# Fitting a minibinder to an acyl-CoA thioesterase

The site on this acyl-CoA thioesterase from Negativicutes posed a mixed chemical problem. Hydrophobic side chains lay among charged and polar ones, so a binder had to cover the former without depriving the latter of water or hydrogen-bond partners.

Target sequence: MEKETIIENLRALYHTNPFVRLLDIFIDDAGPGIAKSHMVVRPELVNMAGYLHGGALETLVDNLCGVAGRTLGKDVVTQNISLSYIKNIKEGDTAHAEVHVLHSGSHTLVMKFDAVSDSGALLCEGTATMFVMRTDENFTNIWDEGSSSIG

Starting 64-residue minibinder: SRLSGTAKVQFWFSKFVILGLDEEEAKNDEEFREKLNDEEREKVLELLREAAVYKKEYEEEERQ

Predicted starting complex, target first:
């Protein structure tokens, strides 16, 4: 299946989630064990000082860890997420998150993540451990870009 | 457990959406029919109908 089709299908899947719609989280890219998303800092997402709420930023990265699990055919729940908040951004800026799966086991995925602003300022970084609820045993060929031979 | 049942519905729904399978294709999947009860199957199909509506909305937005 083509990468762009898989990404479009992931977008459709996550758009059914009311919380994803509430935060307006958008999937920018995905591959085997890799996912990228962004979230625009709307007035509803800021704290009283006008900066992005730490919980909203955490939700962006936690949701993306779930997406990264699905790129490997795994339905996961978060066991642990350890996040360091570094710099922050105001209403009108955008948070851009990226997740990489470092270890893909039968029961556990280990991931690293970060998020950056439009200007490249580091907003957060950390790691997550995800528990595997189910594995699609027939998922092995979804990312079959090599079959096209054209690259 | 109840969480296990909810997880099964989410797993099948997510699987079908990621694979680009519609409600009719899901209904005809032999494993789907065999591994879920009537209530679970109907929940998955309901979610697939909802996902199809959102996909149509995405396509309309891209045309704007």

All structures and outcomes here were computed by a prediction model, without experimental checks. Each round made replacements in the template, the best design so far, and was judged against it.

Initially, the binder's first helix lay against target L10, L13, R70, F139 and the stretch from R134 to D136. Its fourth helix met target R11, H15, T16 and R21.

## Round 1. Binder positions 7 and 55

Replacing A to G at position 7 and K to Q at position 55 brought a large predicted loss. Binder A7 had only grazed target D75, M133 and R134, and binder K55 had brushed target N9 and A12. The variant could not be placed reliably. Glycine tends to destabilize helices, which may have mattered more than such faint contacts.

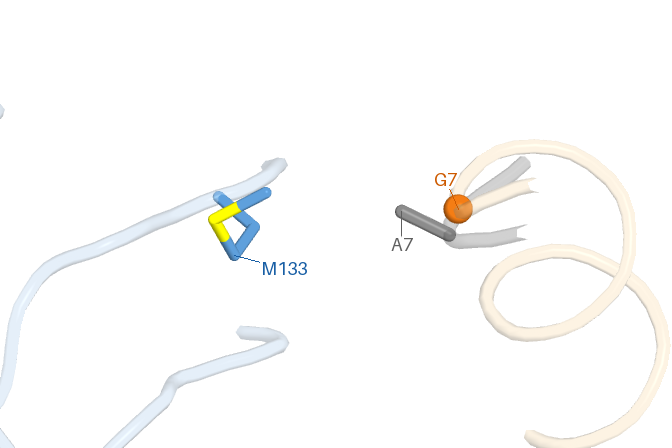
A to G at position 7 near target M133, with the variant overlaid on the earlier pose (old side chain gray, new orange, target residues blue). Here and below, any dashes link polar atoms that lie close in one sampled model; some don't hold up in repeat predictions, and the text doesn't count them.

## Round 2. Binder positions 11 and 55

With F to M at position 11 and K to L at position 55, computed binding went down. Binder F11 had rested against target R134, T135 and D136, but the variant's placement was uncertain. Trading a flat ring for a flexible chain may have cost packing, although losing the lysine could also have contributed.

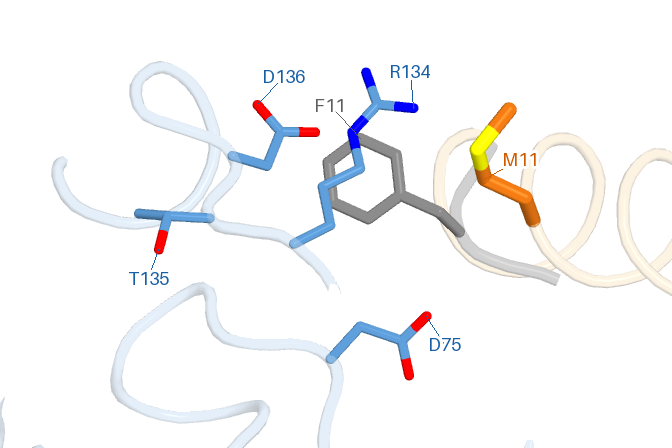
F to M at position 11, with target D75, R134, T135 and D136.

## Round 3. Binder positions 13, 14, 51 and 54

The replacements F to R at position 13, S to G at 14, A to E at 51 and Y to W at 54 were predicted to be severely damaging. Binder F13 and S14 had covered target L13, while binder S14 and Y54 had hydrogen-bonded to target R70 and R21, respectively. No dependable pose emerged. Removing both hydroxyls and putting charge beside a leucine were plausible causes. The starting design remained the template.

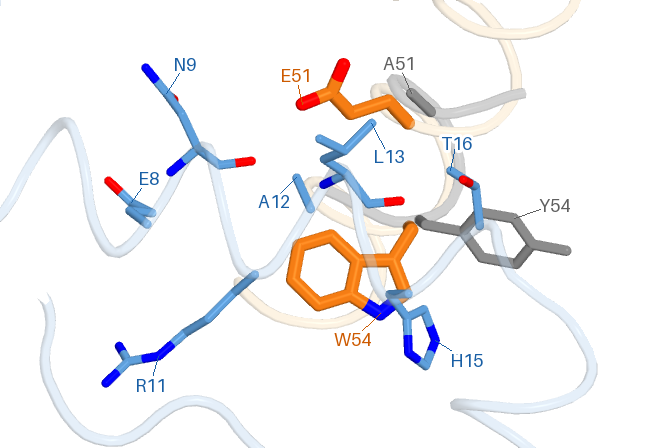
Y to W at position 54 and A to E at 51, overlaid on the earlier pose near target A12, H15 and T16.

## Round 4. Binder position 17

A single replacement, V to A at position 17, gave a predicted gain. Both side chains touched target L13, and the differences appeared in the fourth helix. Binder E50 gained packing with target T16 and a salt bridge to target R21, while binder Y54 stopped packing against those two. Binder A51 reached target A12. Alanine, smaller and better suited to helices, may have let the binder settle differently. This became the template.

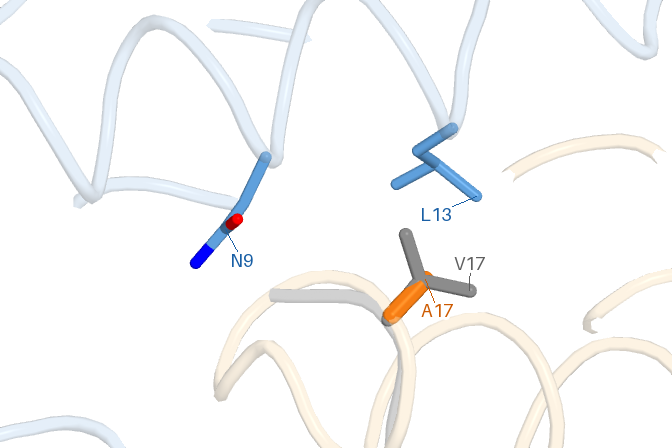
V to A at position 17, with target N9 and L13.

## Round 5. Binder position 59

The variant with E to L at position 59 scored below the template. The glutamate had no consistent partner, and leucine merely skimmed target E8. Elsewhere, binder F11 traded target D136 for D75, and binder K15 approached the similarly charged target R134. An exposed leucine probably offered little to offset that shift.

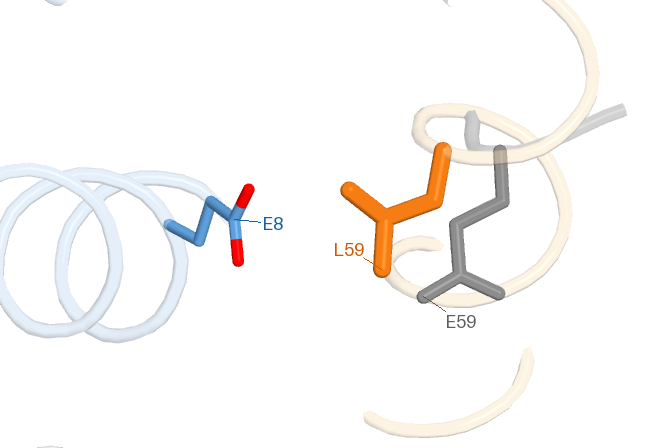
E to L at position 59, with target E8.

## Round 6. Binder positions 11 and 12

Together, F to W at position 11 and W to Y at position 12 were predicted to strengthen binding. Binder F11 had contacted target R134 and D136; tryptophan kept both and added target D75 and T135. Its broad ring can lie against the carbon portions of polar side chains. Position 12 made no lasting contact either way, which suggested, without proving, that W11 was responsible. Both replacements were carried forward.

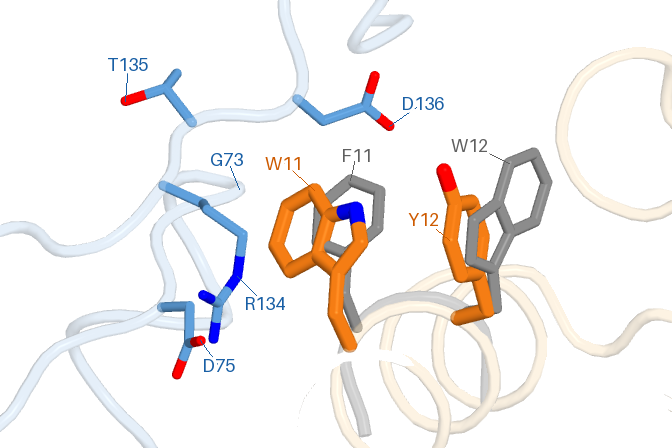
F to W at position 11 and W to Y at 12, with target D75, R134, T135 and D136.

## Round 7. Binder position 50

Computed binding fell with E to D at position 50. Glutamate had packed against target T16 and formed a salt bridge with target R21, whereas aspartate only brushed the threonine. Although it carried the same charge, a side chain one carbon shorter apparently could not reach the arginine.

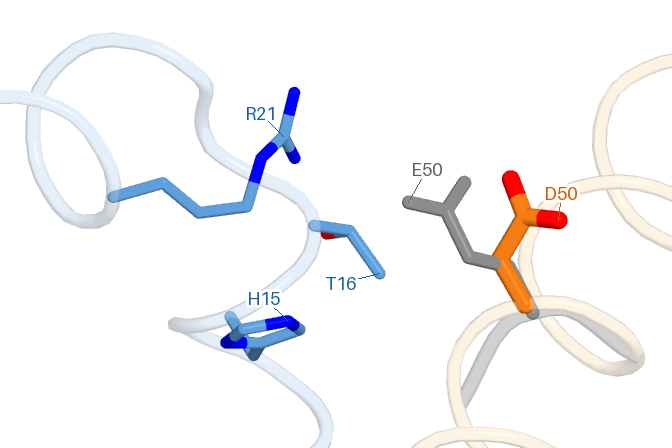
E to D at position 50, with target H15, T16 and R21.

## Round 8. Binder position 3

The replacement L to Y at position 3 was predicted to be tolerated, leaving computed binding about level. This loop leucine had touched target R134, and tyrosine found no regular partner, so that contact seemed dispensable. The template kept leucine.

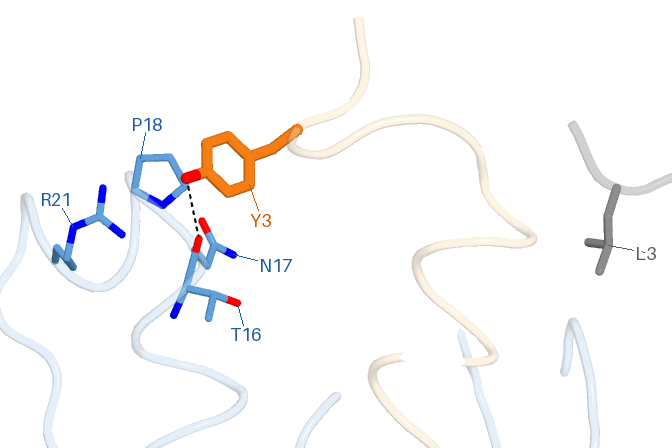
L to Y at position 3, with the old binder overlaid on the new pose and target T16, N17, P18 and R21 drawn.

## Round 9. Binder positions 50, 51, 54 and 58

Combining E to R at position 50, A to I at 51, Y to F at 54 and Y to H at 58 produced a predicted loss. Binder R50 put a positive charge beside target R21, where the salt bridge had been. Binder I51 still met target A12, but binder F54 lost target R11 and binder H58 lost target F26. Repulsion and reduced packing could both have contributed.

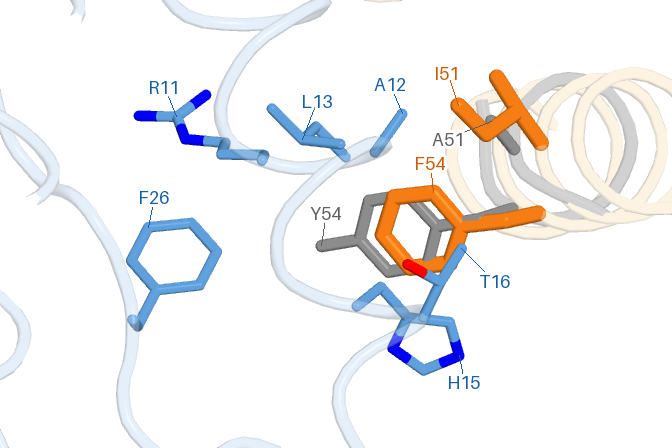
Y to F at position 54 and A to I at 51, with target R11, A12, H15 and T16.

## Round 10. Binder position 50

E to L at position 50 was predicted to weaken binding. Leucine preserved the packing against target T16 but could not pair with target R21, and the contacts of binder Y54, K55 and Y58 rearranged. All three alternatives to E50 had lost the salt bridge, suggesting that this template needed both negative charge and reach there.

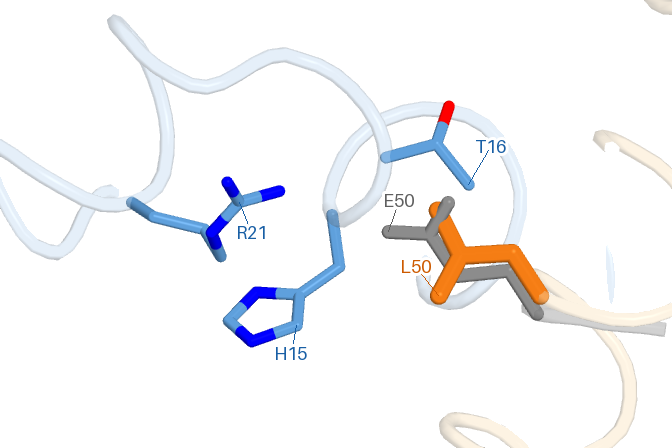
E to L at position 50, with target H15, T16 and R21.

## Round 11. Binder positions 2, 3, 51 and 62

The set R to K at position 2, L to E at 3, A to F at 51 and E to R at 62 was predicted to be advantageous. Binder A51 had touched only target A12, whereas phenylalanine spanned target A12, L13 and T16. Binder R62 reached target F26, despite lying near the positive target R11. Neither loop residue held a contact.

Elsewhere, binder W11, I18 and L19 gained target R70, L13 and F139, respectively, though a few other contacts faded. Broader hydrophobic coverage was a likely explanation, but no replacement was isolated. All four entered the template.

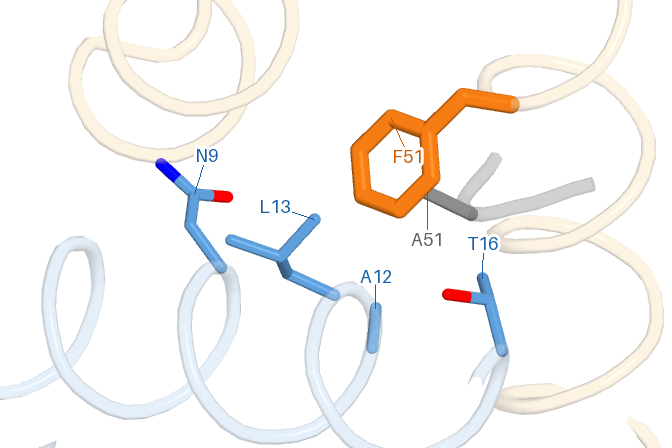
A to F at position 51, with target N9, A12, L13 and T16.

## Round 12. Binder positions 17, 18, 20 and 58

Computed binding dropped sharply with A to L at position 17, I to L at 18, G to A at 20 and Y to R at 58. Binder I18 had nestled among target L10, L13, R70 and F139, and binder Y58 had covered target R11, A12 and H15. The variant's pose was unreliable. Crowding near target L13, or a new arginine beside target R11, might have disrupted the fit.

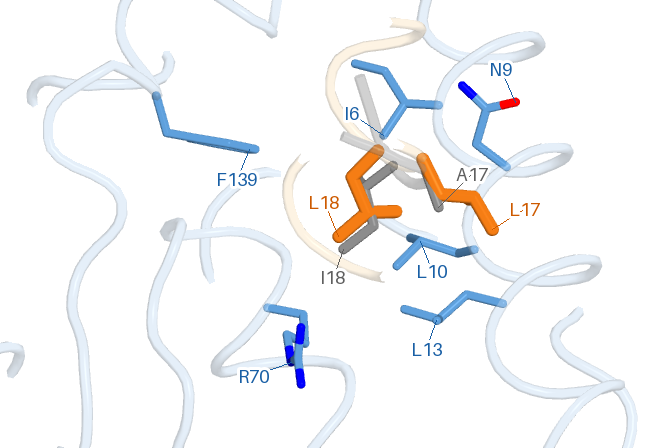
I to L at position 18 and A to L at 17, with target N9, L10, L13, R70 and F139.

## Round 13. Binder positions 17, 18, 54 and 58

A design carrying A to L at position 17, I to T at 18, Y to V at 54 and Y to H at 58 scored far below the template. Again, no trustworthy pose was found. Threonine brought polarity to the hydrophobic contacts of binder I18, and valine could not reproduce the hydrogen bonds from binder Y54 to target H15 and R21. Both helices may have lost their hold.

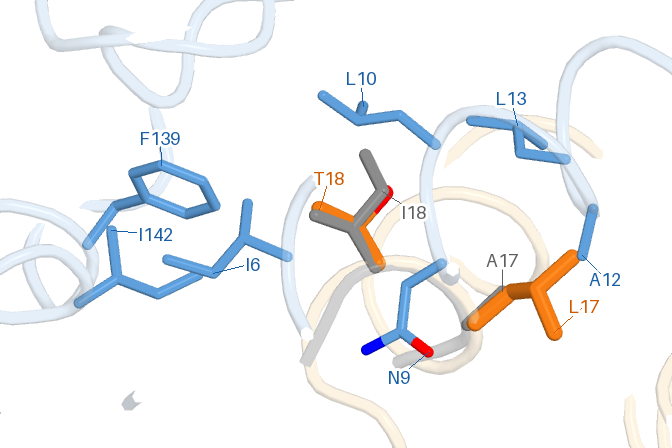
I to T at position 18 and A to L at 17, with target N9, L10, L13 and F139.

## Round 14. Binder position 59

E to R at position 59 led to a predicted loss. Glutamate had sat near the likewise negative target E8, yet arginine hardly touched it and formed no salt bridge. Binder S14 and K55 also lost packing with target L13 and N9, respectively. Local contacts did not explain why glutamate outperformed both leucine and arginine.

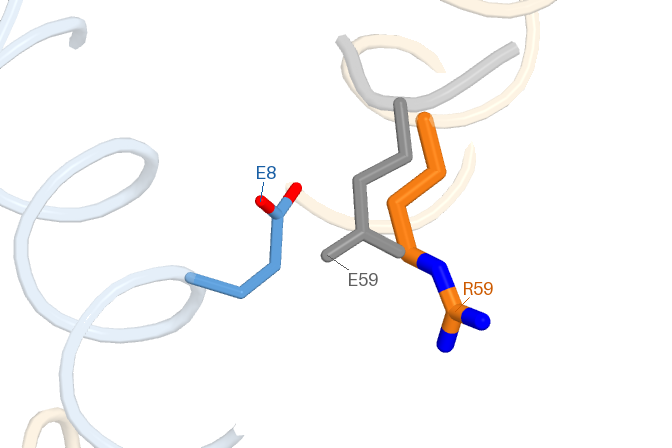
E to R at position 59, with target E8.

## Round 15. Binder positions 51, 54, 55 and 58

F to Y at position 51, Y to S at 54, K to I at 55 and Y to H at 58 were predicted to weaken binding greatly. Binder Y51 retained the phenylalanine's packing and added a hydrogen bond to the backbone of target L13. The other three positions lost their hold on target N9, R11, A12, H15, T16 and R21. Binder W11 also slid from target R70, T135 and D136 toward G73 and K74. One new bond apparently could not compensate.

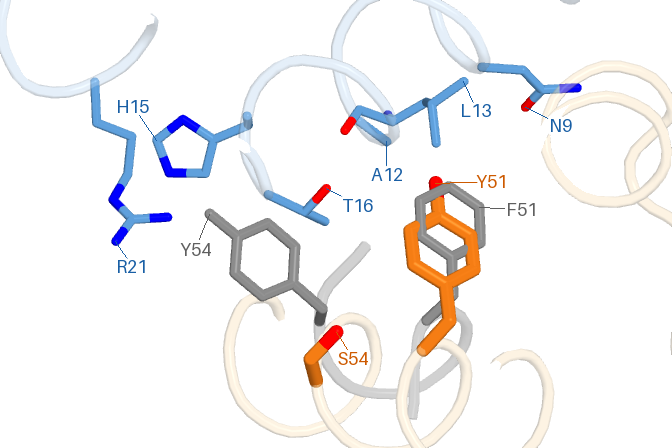
F to Y at position 51 and Y to S at 54, with target A12, L13, H15, T16 and R21.

## Round 16. Binder positions 7, 17, 54 and 58

A to G at position 7, A to V at 17, Y to D at 54 and Y to L at 58 were predicted to be damaging. Binder G7 remained peripheral and binder V17 packed against target L13, but neither tyrosine substitute kept a stable contact. Binder W11 slid as in round 15, hinting that the fourth helix helped position the first.

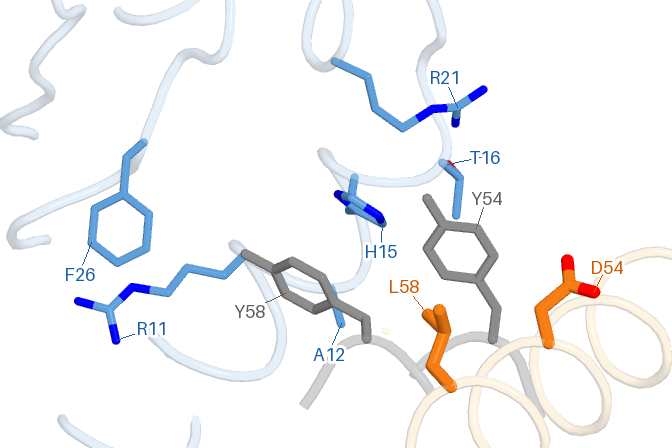
Y to D at position 54 and Y to L at 58, with target R11, A12, H15, T16, R21 and F26.

## The resulting design

The best design came from round 11 and retained the replacements from rounds 4 and 6. It scored far above the start, with a confidently predicted interface.

Final sequence: SKESGTAKVQWYFSKFAILGLDEEEAKNDEEFREKLNDEEREKVLELLREFAVYKKEYEEERRQ

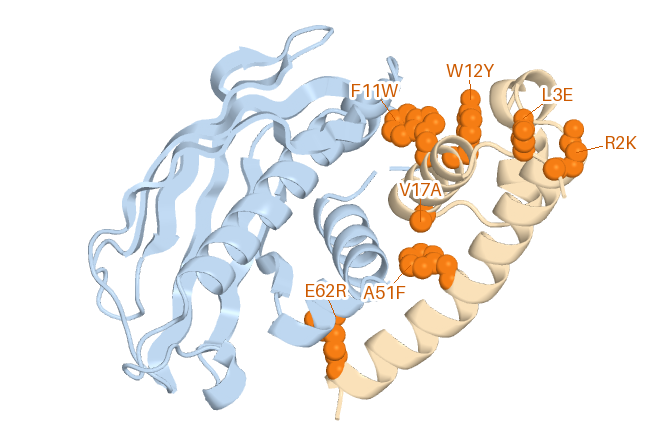
The final complex, with the target pale blue, the binder pale orange and side chains differing from the start as orange spheres.

## What the predictions favored

On the binder's first helix, the predictions favored a broad aromatic at position 11, against target R70, D75 and R134 to D136, and alanine over valine at 17. Binder F13, I18 and L19 supplied hydrophobic cover for target L10, L13, F139 and I142. Binder S14 hydrogen-bonded to target R70, and the backbone of binder I18 to target N9.

On the fourth helix, the favored design had phenylalanine at 51 over target A12, L13 and T16, lysine at 55 bonding to target N9, and tyrosines at 54 and 58 flanking target H15. Much of this evidence came from combined replacements. Single replacements supported glutamate at 59 and at 50, although the latter's salt bridge was not among the final contacts.

The predictions argued against shortening or neutralizing binder E50, and against combinations that altered binder I18 or removed the fourth helix's tyrosines.